# Shaping a nanobody against a Gordonia peptidase M41 protein

An arginine sits just beyond the N-terminal strand of this target, a peptidase M41 domain-containing protein from Gordonia. It offers a binder a positive charge beside a stretch of backbone available for pairing. Every structure and outcome here comes from a computational model, and none has been measured at the bench.

Target sequence: MTTTHTVDRAQLAVAVHEAAHAVAGFVHGREIERVRLIDGDPEHAGACEFGHHPGGVPPVAVYAGTAAELRFSLGRRPTAHDVSARLAVHRDDRAMVASAGPYDLDHARGLVDRTWPAICELAAQLYGFAEVGPGDVLRALRVPSGARADACLADLRAGRRELAAREAHRMS

Starting nanobody (VHH): QVQLQESGGGLVQAGGSLRLSCAVSGIAASELFIYWYRQAPGKQRELVAIIYISGRTNYADSAKGRFTISRDNTKNTVYLQMDNLKPEDTAVYYCNALTEDHEYWGQGTQVTVSS

The two are predicted to dock like this:
């Protein structure tokens, strides 16, 4: 006998947001220390922790979190206006992109589209395990080991690479 | 009316193998994130493995190298192959599935590993 529960959409939305931070930060040269959901913290429902970097958190990673969360909430790709409007009321994220330009926003929306399967996999892992590490991000993005890793990441940044939603298989 | 039905549990000697099945009805298994959890007596429930919509998988450290989660789309069934079983693997194993709106749990199947 199957037991059914309504999914906690607020928690899943946080998971999507944090997964997208991790993906975009990693693709843009940040080291992932830990991504987690935080139970019982009224101010912080999740955290994506990067290693130290003199450039801080890149604006594209901040935009990617909001863009991915909106895609989940809206059930469609968000427009640049959708993202900008959401950021206007989200003080912490808005401050982190205060000096960013419209290129960073468009870039983040495109990256979220190209990496959406990885974002969804990491969000499902966060929802189940409450934690994601750097190895998980590598696997979700299908980054090869060794010398080809840097080229793979550069292709994601440049728009030359897009992840497939599922493995190819014979259907019907 | 999504349904999950687990099967394949039982008694096995240490070092042995079992394959658990989670038969899915009401939706294609390939449209779900599907998890295996387990709960031993007196312990909290722990996640063992996940299979993503893409077919990719992830495992808890306790399961890596010994357990394999897989999906057969023609049978609409997700499996947990458990090899080199140890007494500490003794638990009730649950199939769990996630959509954007709903979370589904099977009834559980008992796995007992004797030394």
């Amino acid at each position: 006998m199957t037991t059914t529960h309504t999914v906690d959409r607020a928690q899943l939305a946080v998971a999507v947001h944090e997964a997208a931070h991790a993906v975009a930060g990693f693709v843009h040269g940040r080291e992932i220390e830990r991504v987690r959901l935080i139970d019982g913290d009224p101010e912080h429902a999740g955290a994506c922790e990067f290693g130290h970097h003199p450039g801080g958190v890149p604006p594209v990673a901040v935009y990617a979190g909001t863009a991915a969360e909106l895609r989940f909430s809206l059930g469609r790709r968000p427009t640049a206006h959708d993202v900008s409007a959401r950021l206007a009321v989200h003080r912490d994220d808005r401050a982190m992109v205060a000096s960013a330009g419209p290129y960073d926003l468009d870039h983040a929306r495109g990256l979220v589209d190209r990496t959406w399967p990885a974002i969804c996999e990491l969000a499902a892992q966060l929802y189940g395990f409450a934690e994601v590490g750097p190895g998980d991000v590598l696997r979700a993005l299908r980054v090869p080991s060794g010398a080809r890793a840097d080229a793979c990441l550069a292709d994601l940044r440049a728009g030359r690479r897009e992840l497939a939603a599922r493995e190819a298989h014979r259907m019907s | 009316q999504v349904q999950l039905q687990e099967s394949g549990g039982g008694l096995v000697q240490a070092g042995g193998s079992l394959r658990l099945s989670c038969a899915v009805s009401g939706i294609a298994a390939s449209e779900l994130f599907i998890y295996w959890y387990r709960q031993a007596p007196g312990k909290q429930r722990e996640l063992v493995a996940i299979i993503y919509i893409s077919g990719r998988t992830n495992y808890a450290d306790s399961a890596k190298g010994r357990f394999t989660i897989s999906r057969d789309n023609t049978k609409n069934t997700v499996y947990l192959q458990m090899d080199n079983l140890k007494p500490e693997d003794t638990a009730v194993y649950y199939c769990n599935a996630l959509t954007e709106d709903h979370e589904y749990w099977g009834q559980g199947t008992q796995v007992t590993v004797s030394s």

Numbering is sequential along each chain. The nanobody's third binding loop, CDR3, follows the target's strand to that arginine, Arg9, while CDR1 and CDR2 cover the target helix spanning Cys120 to Phe129. Each variant is made from, and compared with, the best sequence so far: the working design.

## CDR3 along the N-terminal strand

What happens with R56K and E100L? Predicted affinity is lower, and the model cannot place the binder reliably. Binder Arg56 only grazes the target, whereas Glu100 rests against target Phe72 and makes a backbone hydrogen bond with Arg9. Leucine could in principle do both, so the contacts leave the loss unexplained.

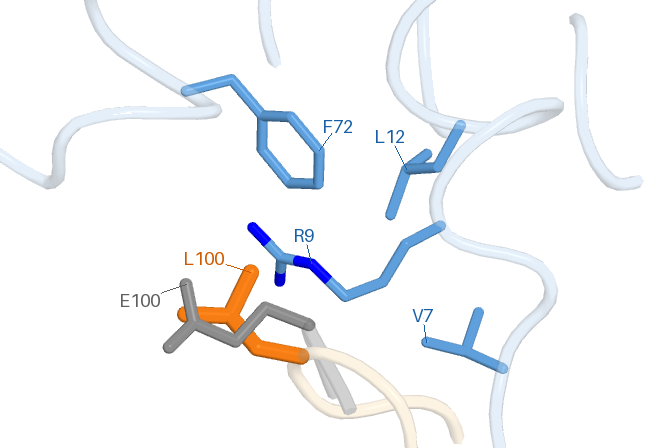
E100L overlaid on the earlier pose, with the old side chain gray, the new one orange, and target Val7, Arg9, Leu12 and Phe72 blue. In every panel, a dashed line is a polar contact in that particular model; the discussion ignores those that don't recur across predictions.

How does E103N fare? It scores below the working design, with no dependable binding geometry. Binder Glu103 pairs backbone to backbone with target His5. Asparagine has the same backbone atoms, which suggests that glutamate's length or charge also matters.

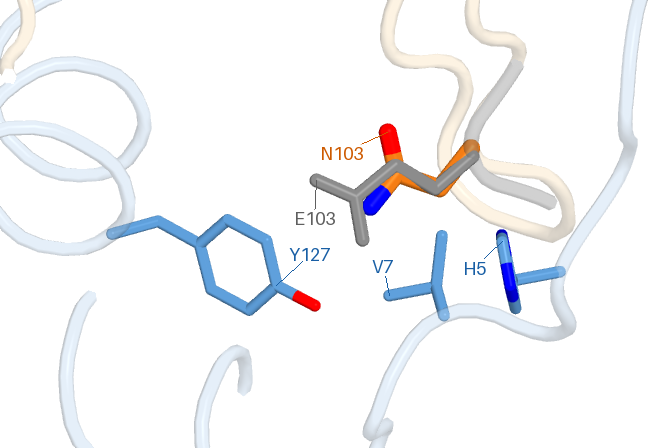
E103N beside target His5, Val7 and Tyr127.

## Where the helix meets the strand

What does Y35L do? It is expected to reduce affinity. Binder Tyr35 hydrogen-bonds to the backbone of target Ala124 and lies against Gly128, where the lack of a side chain lets a ring come close. The leucine variant has no clear placement, perhaps because it lacks both the reach and the hydroxyl.

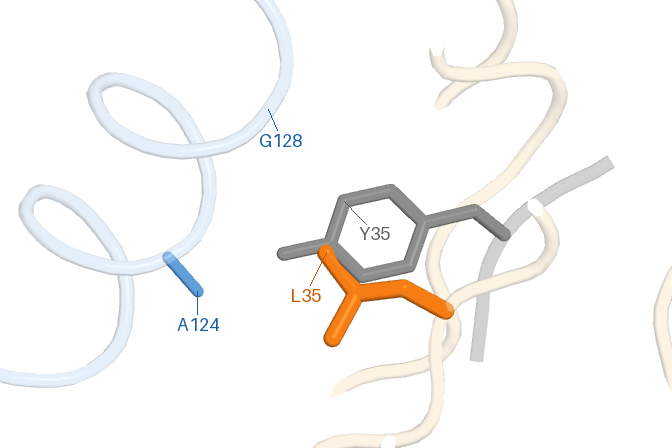
Y35L facing target Ala124 and Gly128.

And Y35F with E100Y? The pair is predicted to be damaging and leaves the complex uncertain. Phenylalanine keeps the ring but cannot hydrogen-bond to target Ala124, while tyrosine adds bulk near target Phe72. Either could be responsible.

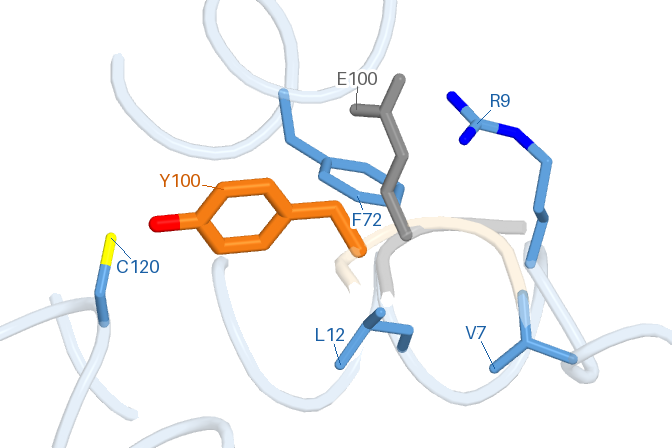
E100Y overlaid on the earlier pose, near target Arg9, Leu12 and Phe72.

What comes of D101E and Y104R? Predicted affinity drops, and no reliable arrangement emerges. Binder Asp101 pairs with the backbone of target Val7 and forms a salt bridge with Arg9, while binder Tyr104 leans on target Thr4. A longer acid may fit less well, or flexible arginine may be a poor substitute for the ring.

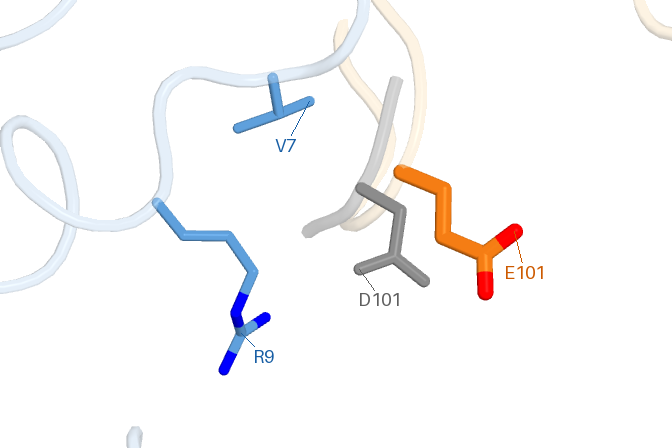
D101E beside target Val7 and Arg9.

How about E103D with Y104H? This variant scores below the working design, and its contacts cannot be trusted. Both binder side chains shrink, opposite target His5 and Thr4. Aspartate generally suits strands poorly and histidine offers less packing surface than tyrosine, so both may contribute.

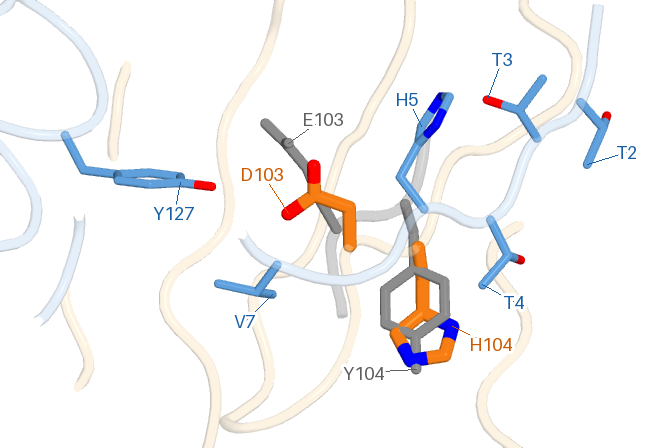
E103D and Y104H along target Thr4, His5, Val7 and Tyr127.

## CDR1 and CDR2 across the helix

What is the effect of Y59W? It is expected to reduce affinity. Binder Tyr59 merely brushes target Phe129, so its contacts do not explain why the tryptophan variant cannot be placed with confidence.

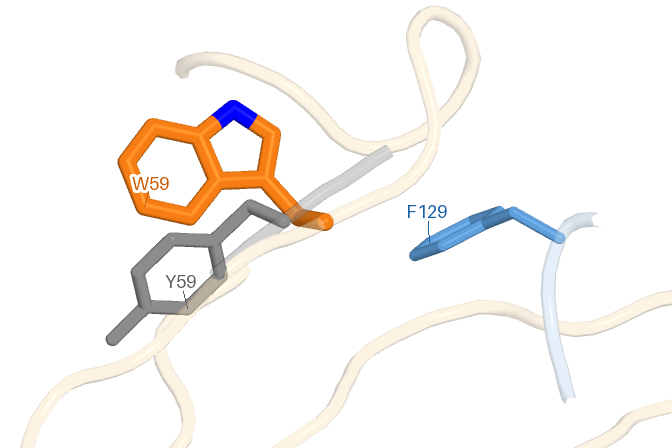
Y59W near target Phe129.

Where do F33W and S54K lead? Predicted affinity is lower, with the binder's position unresolved. Binder Phe33 covers target Cys120, Glu121 and Ala124, and binder Ser54 hydrogen-bonds to Glu121. Lysine complements that acid's charge but may be too long, and tryptophan may crowd the helix.

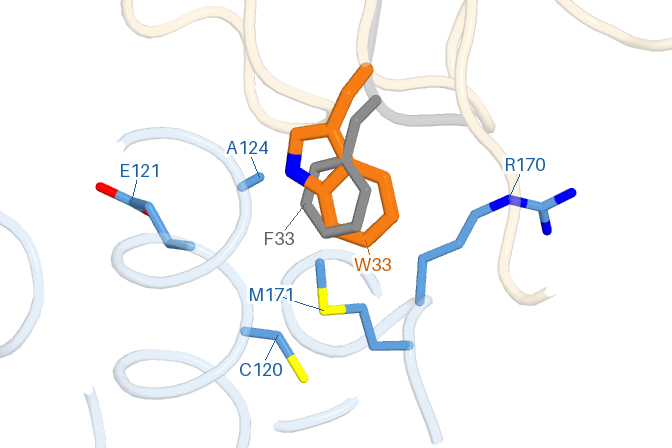
F33W with target Cys120, Glu121 and Ala124.

What about F33E with R56L? These mutations are predicted to be damaging, and they yield no convincing complex. Replacing binder Phe33 with an acid plausibly costs packing and repels target Glu121. Leucine also removes a positive charge near that glutamate, so the effects cannot be separated.

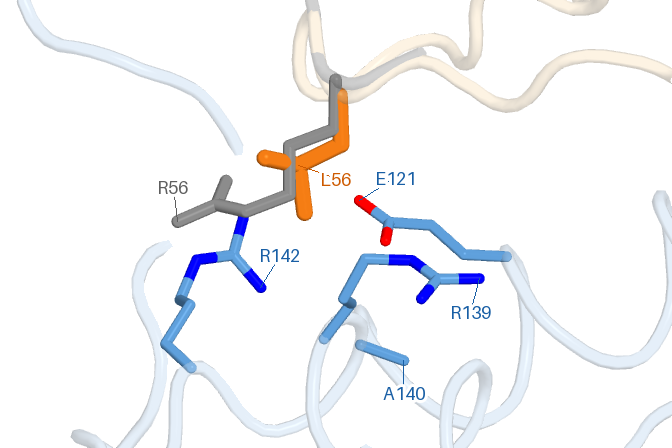
R56L overlaid on the earlier pose, near target Glu121, Arg139 and Arg142.

How do Y35W and N58D perform? They score below the working design, without a settled pose. Tryptophan is unlikely to reproduce the bond from binder Tyr35 to target Ala124. Binder Asn58 hydrogen-bonds to target Gln125, and aspartate would bring a negative charge near target Asp136, another possible cost.

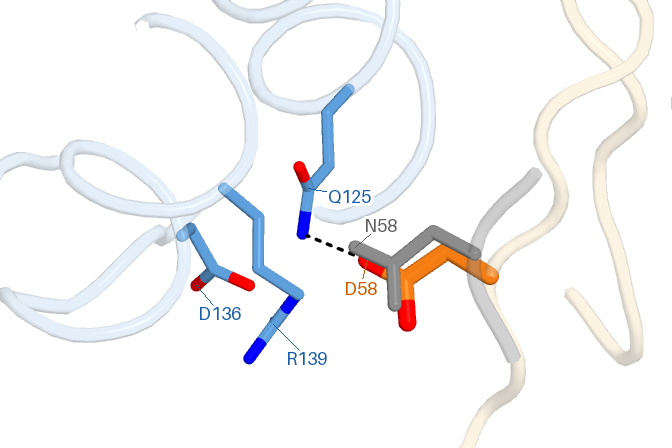
N58D among target Gln125, Asp136 and Arg139.

What follows from F33Y and R56V? The combination is expected to reduce affinity, and the interface becomes uncertain. The added hydroxyl may not fit where binder Phe33 meets target Cys120 and Ala124, although exchanging the binder's peripheral Arg56 for valine could also matter.

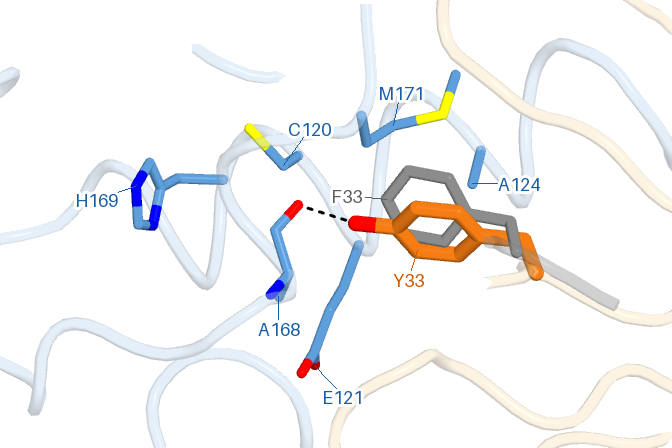
F33Y against target Cys120, Glu121 and Ala124.

What does Y52F bring? Predicted affinity is higher, and this variant becomes the working design. Binder Tyr52 lies against target Glu121 and Ala124 and hydrogen-bonds to Gln125. Phenylalanine packs against all three, suggesting that the ring is what this spot needs. Farther away, binder Gln107 gains packing against target Met1 and a hydrogen bond to its backbone.

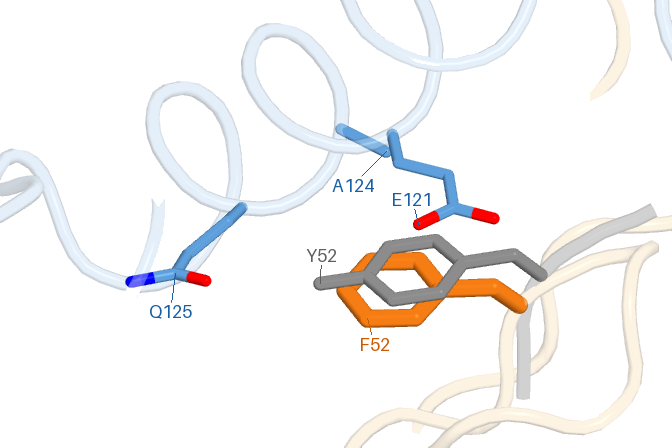
Y52F with target Glu121, Ala124 and Gln125.

How does Y35A combine with N58I? The variant scores far below the working design and has no credible placement. Alanine cannot supply binder Tyr35's bond to target Ala124. Nor can isoleucine supply those of binder Asn58, which in the working design now reaches both target Gln125 and Asp136. Lost packing or an awkward branched side chain may contribute too.

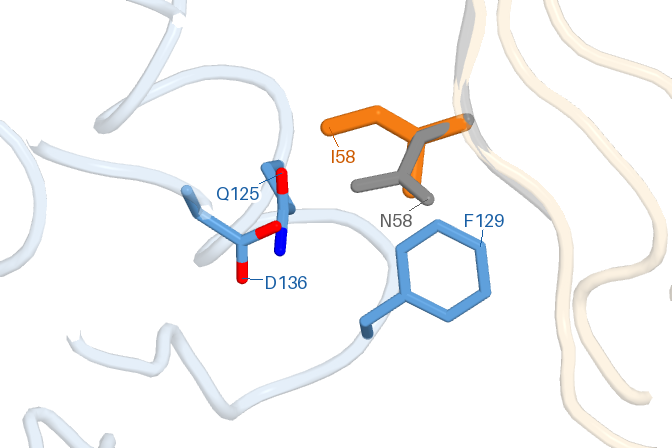
N58I overlaid on the earlier pose, near target Gln125, Phe129 and Asp136.

And F33L with R56D? Predicted affinity is much lower, and the binding geometry is undefined. Leucine lacks the flat face that binder Phe33 presents to the helix. In the working design, binder Arg56 forms a salt bridge with target Glu121 and bonds to the backbone of Arg139, despite the nearby positive charges of Arg139 and Arg142. Aspartate might suit those arginines but repel Glu121.

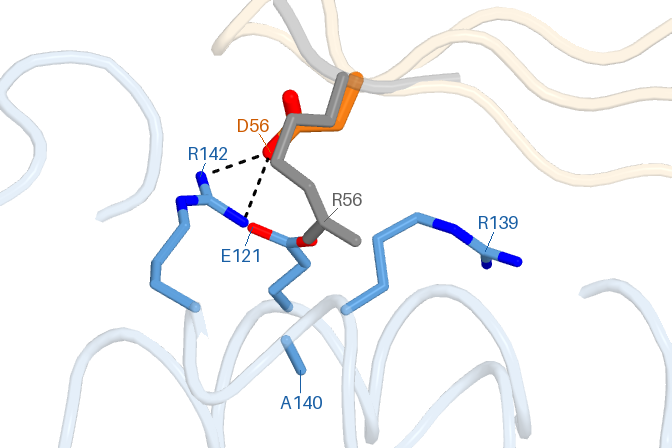
R56D among target Glu121, Arg139 and Arg142.

## Around the target's arginines

What happens with E31D and D101N? The pair is predicted to be advantageous, and both mutations are carried forward. Binder Glu31 has no steady partner, but Asp31 forms a salt bridge with target Arg166, and binder Ser30 gains a backbone hydrogen bond to the same residue. Binder Asn101 keeps the backbone pairing with target Val7 and trades the Arg9 salt bridge for a hydrogen bond. The Arg166 contacts may drive the gain, though neither mutation is tested alone.

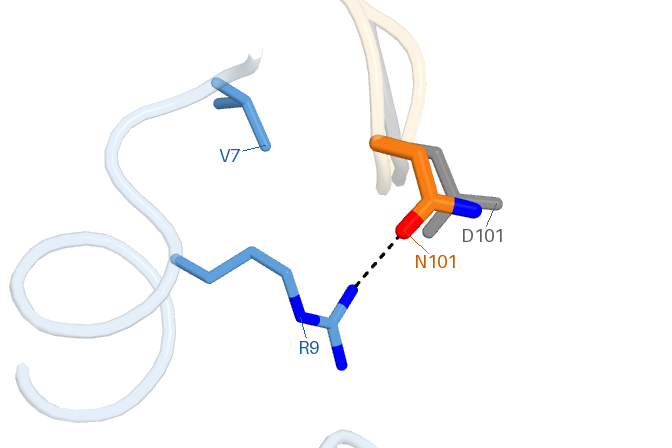
D101N beside target Val7 and Arg9.

What do D31P and N101P do? They are expected to reduce affinity sharply, and the model finds no reliable complex. Proline has no charge to offer target Arg166, and no backbone NH or polar side chain for bonding near target Val7 and Arg9. Its rigid ring may also distort either loop.

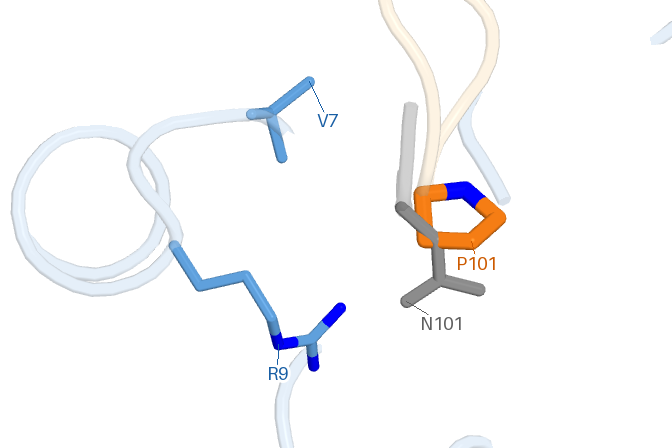
N101P next to target Val7 and Arg9.

How do R56S and N58S fare? They score far above the working design, and both are kept. Binder Ser56 still touches target Arg139, but gives up arginine's backbone bond there, its salt bridge to Glu121 and its packing against Glu167. Binder Ser58 loses the hydrogen bonds to target Gln125 and Asp136, while binder Phe52 gains contact with Arg139. Relief of crowding and of charge repulsion beside Arg139 may outweigh the lost bonds, but each serine's share is unknown.

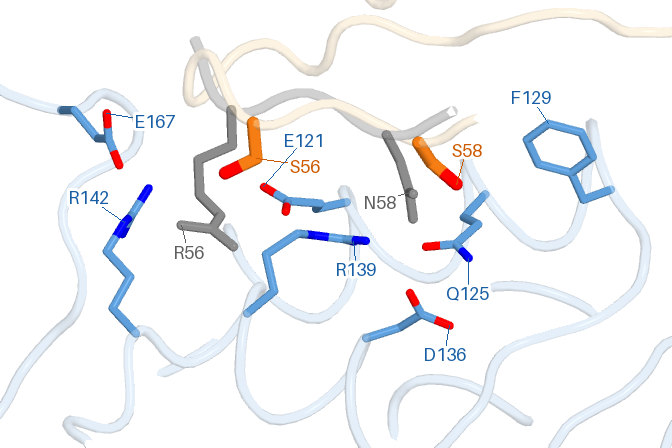
R56S and N58S with target Glu121, Gln125, Asp136 and Arg139.

What about S30T with N101F? This pair is predicted to be highly damaging and is not kept. Binder Thr30 loses serine's backbone bond to target Arg166. Binder Phe101 still pairs with target Val7, but rests against Arg9 without hydrogen-bonding to it. Although binder Glu100 gains a salt bridge to Arg9, binder Ala60 and Glu103 lose their packing against target Phe129 and Tyr127, respectively, which suggests a wider shift in the interface.

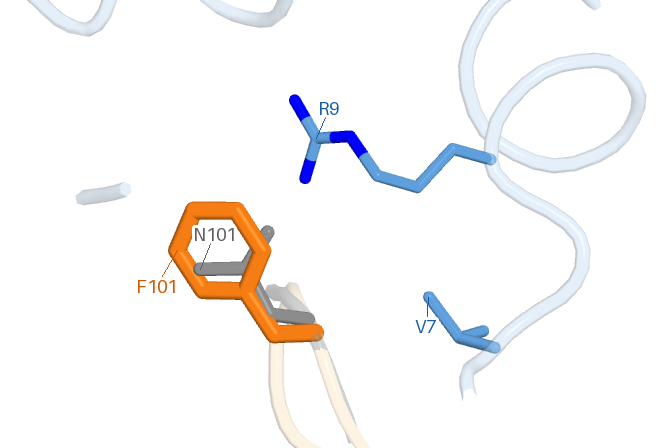
N101F beside target Val7 and Arg9.

## The whole interface

The best design overall carries E31D, Y52F, R56S, N58S and D101N. Its predicted affinity is far higher than that of the starting nanobody, and its interface is modelled with confidence.

Final sequence: QVQLQESGGGLVQAGGSLRLSCAVSGIAASDLFIYWYRQAPGKQRELVAIIFISGSTSYADSAKGRFTISRDNTKNTVYLQMDNLKPEDTAVYYCNALTENHEYWGQGTQVTVSS

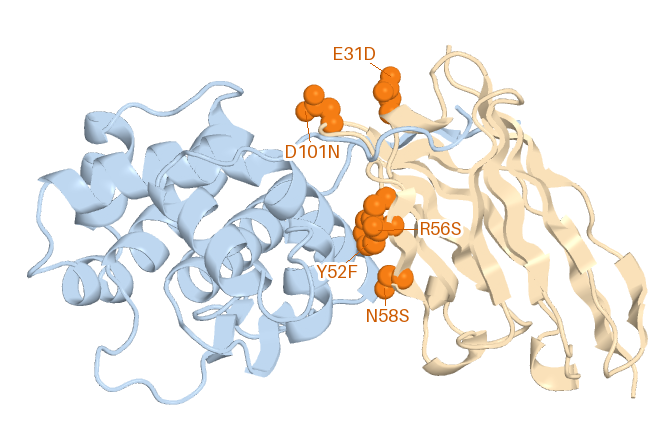
The final complex, with the target pale blue, the binder pale orange and the side chains that differ from the start as orange spheres.

Along the target's N-terminus, the predictions favor backbone pairing: binder Asn101, Glu103 and Trp105 meet target Val7, His5 and Thr3. Binder Glu103 is preferred to asparagine, and neutral, polar Asn101 is enough to engage target Arg9. At the edge of the site, the favored design offers target Arg166 a short acid, Asp31, and the backbone of Ser30.

On the helix, the predictions favor aromatic binder residues: Phe33 and Phe52 for packing, and Tyr35 for its hydrogen bond to target Ala124. Binder Leu47, Ile50 and Leu98 add hydrophobic cover around target Phe129 and Tyr127. Near target Arg139, small neutral serines at binder positions 56 and 58 are favored as a pair, even at the cost of hydrogen bonds and a salt bridge.

The predictions argue against replacing binder Tyr35 or enlarging Tyr59 to tryptophan. They also disfavor replacing binder Phe33, Glu100 or Tyr104, placing prolines at 31 and 101, and combining Thr30 with Phe101, although those cautions rest on paired mutations whose individual effects remain unknown.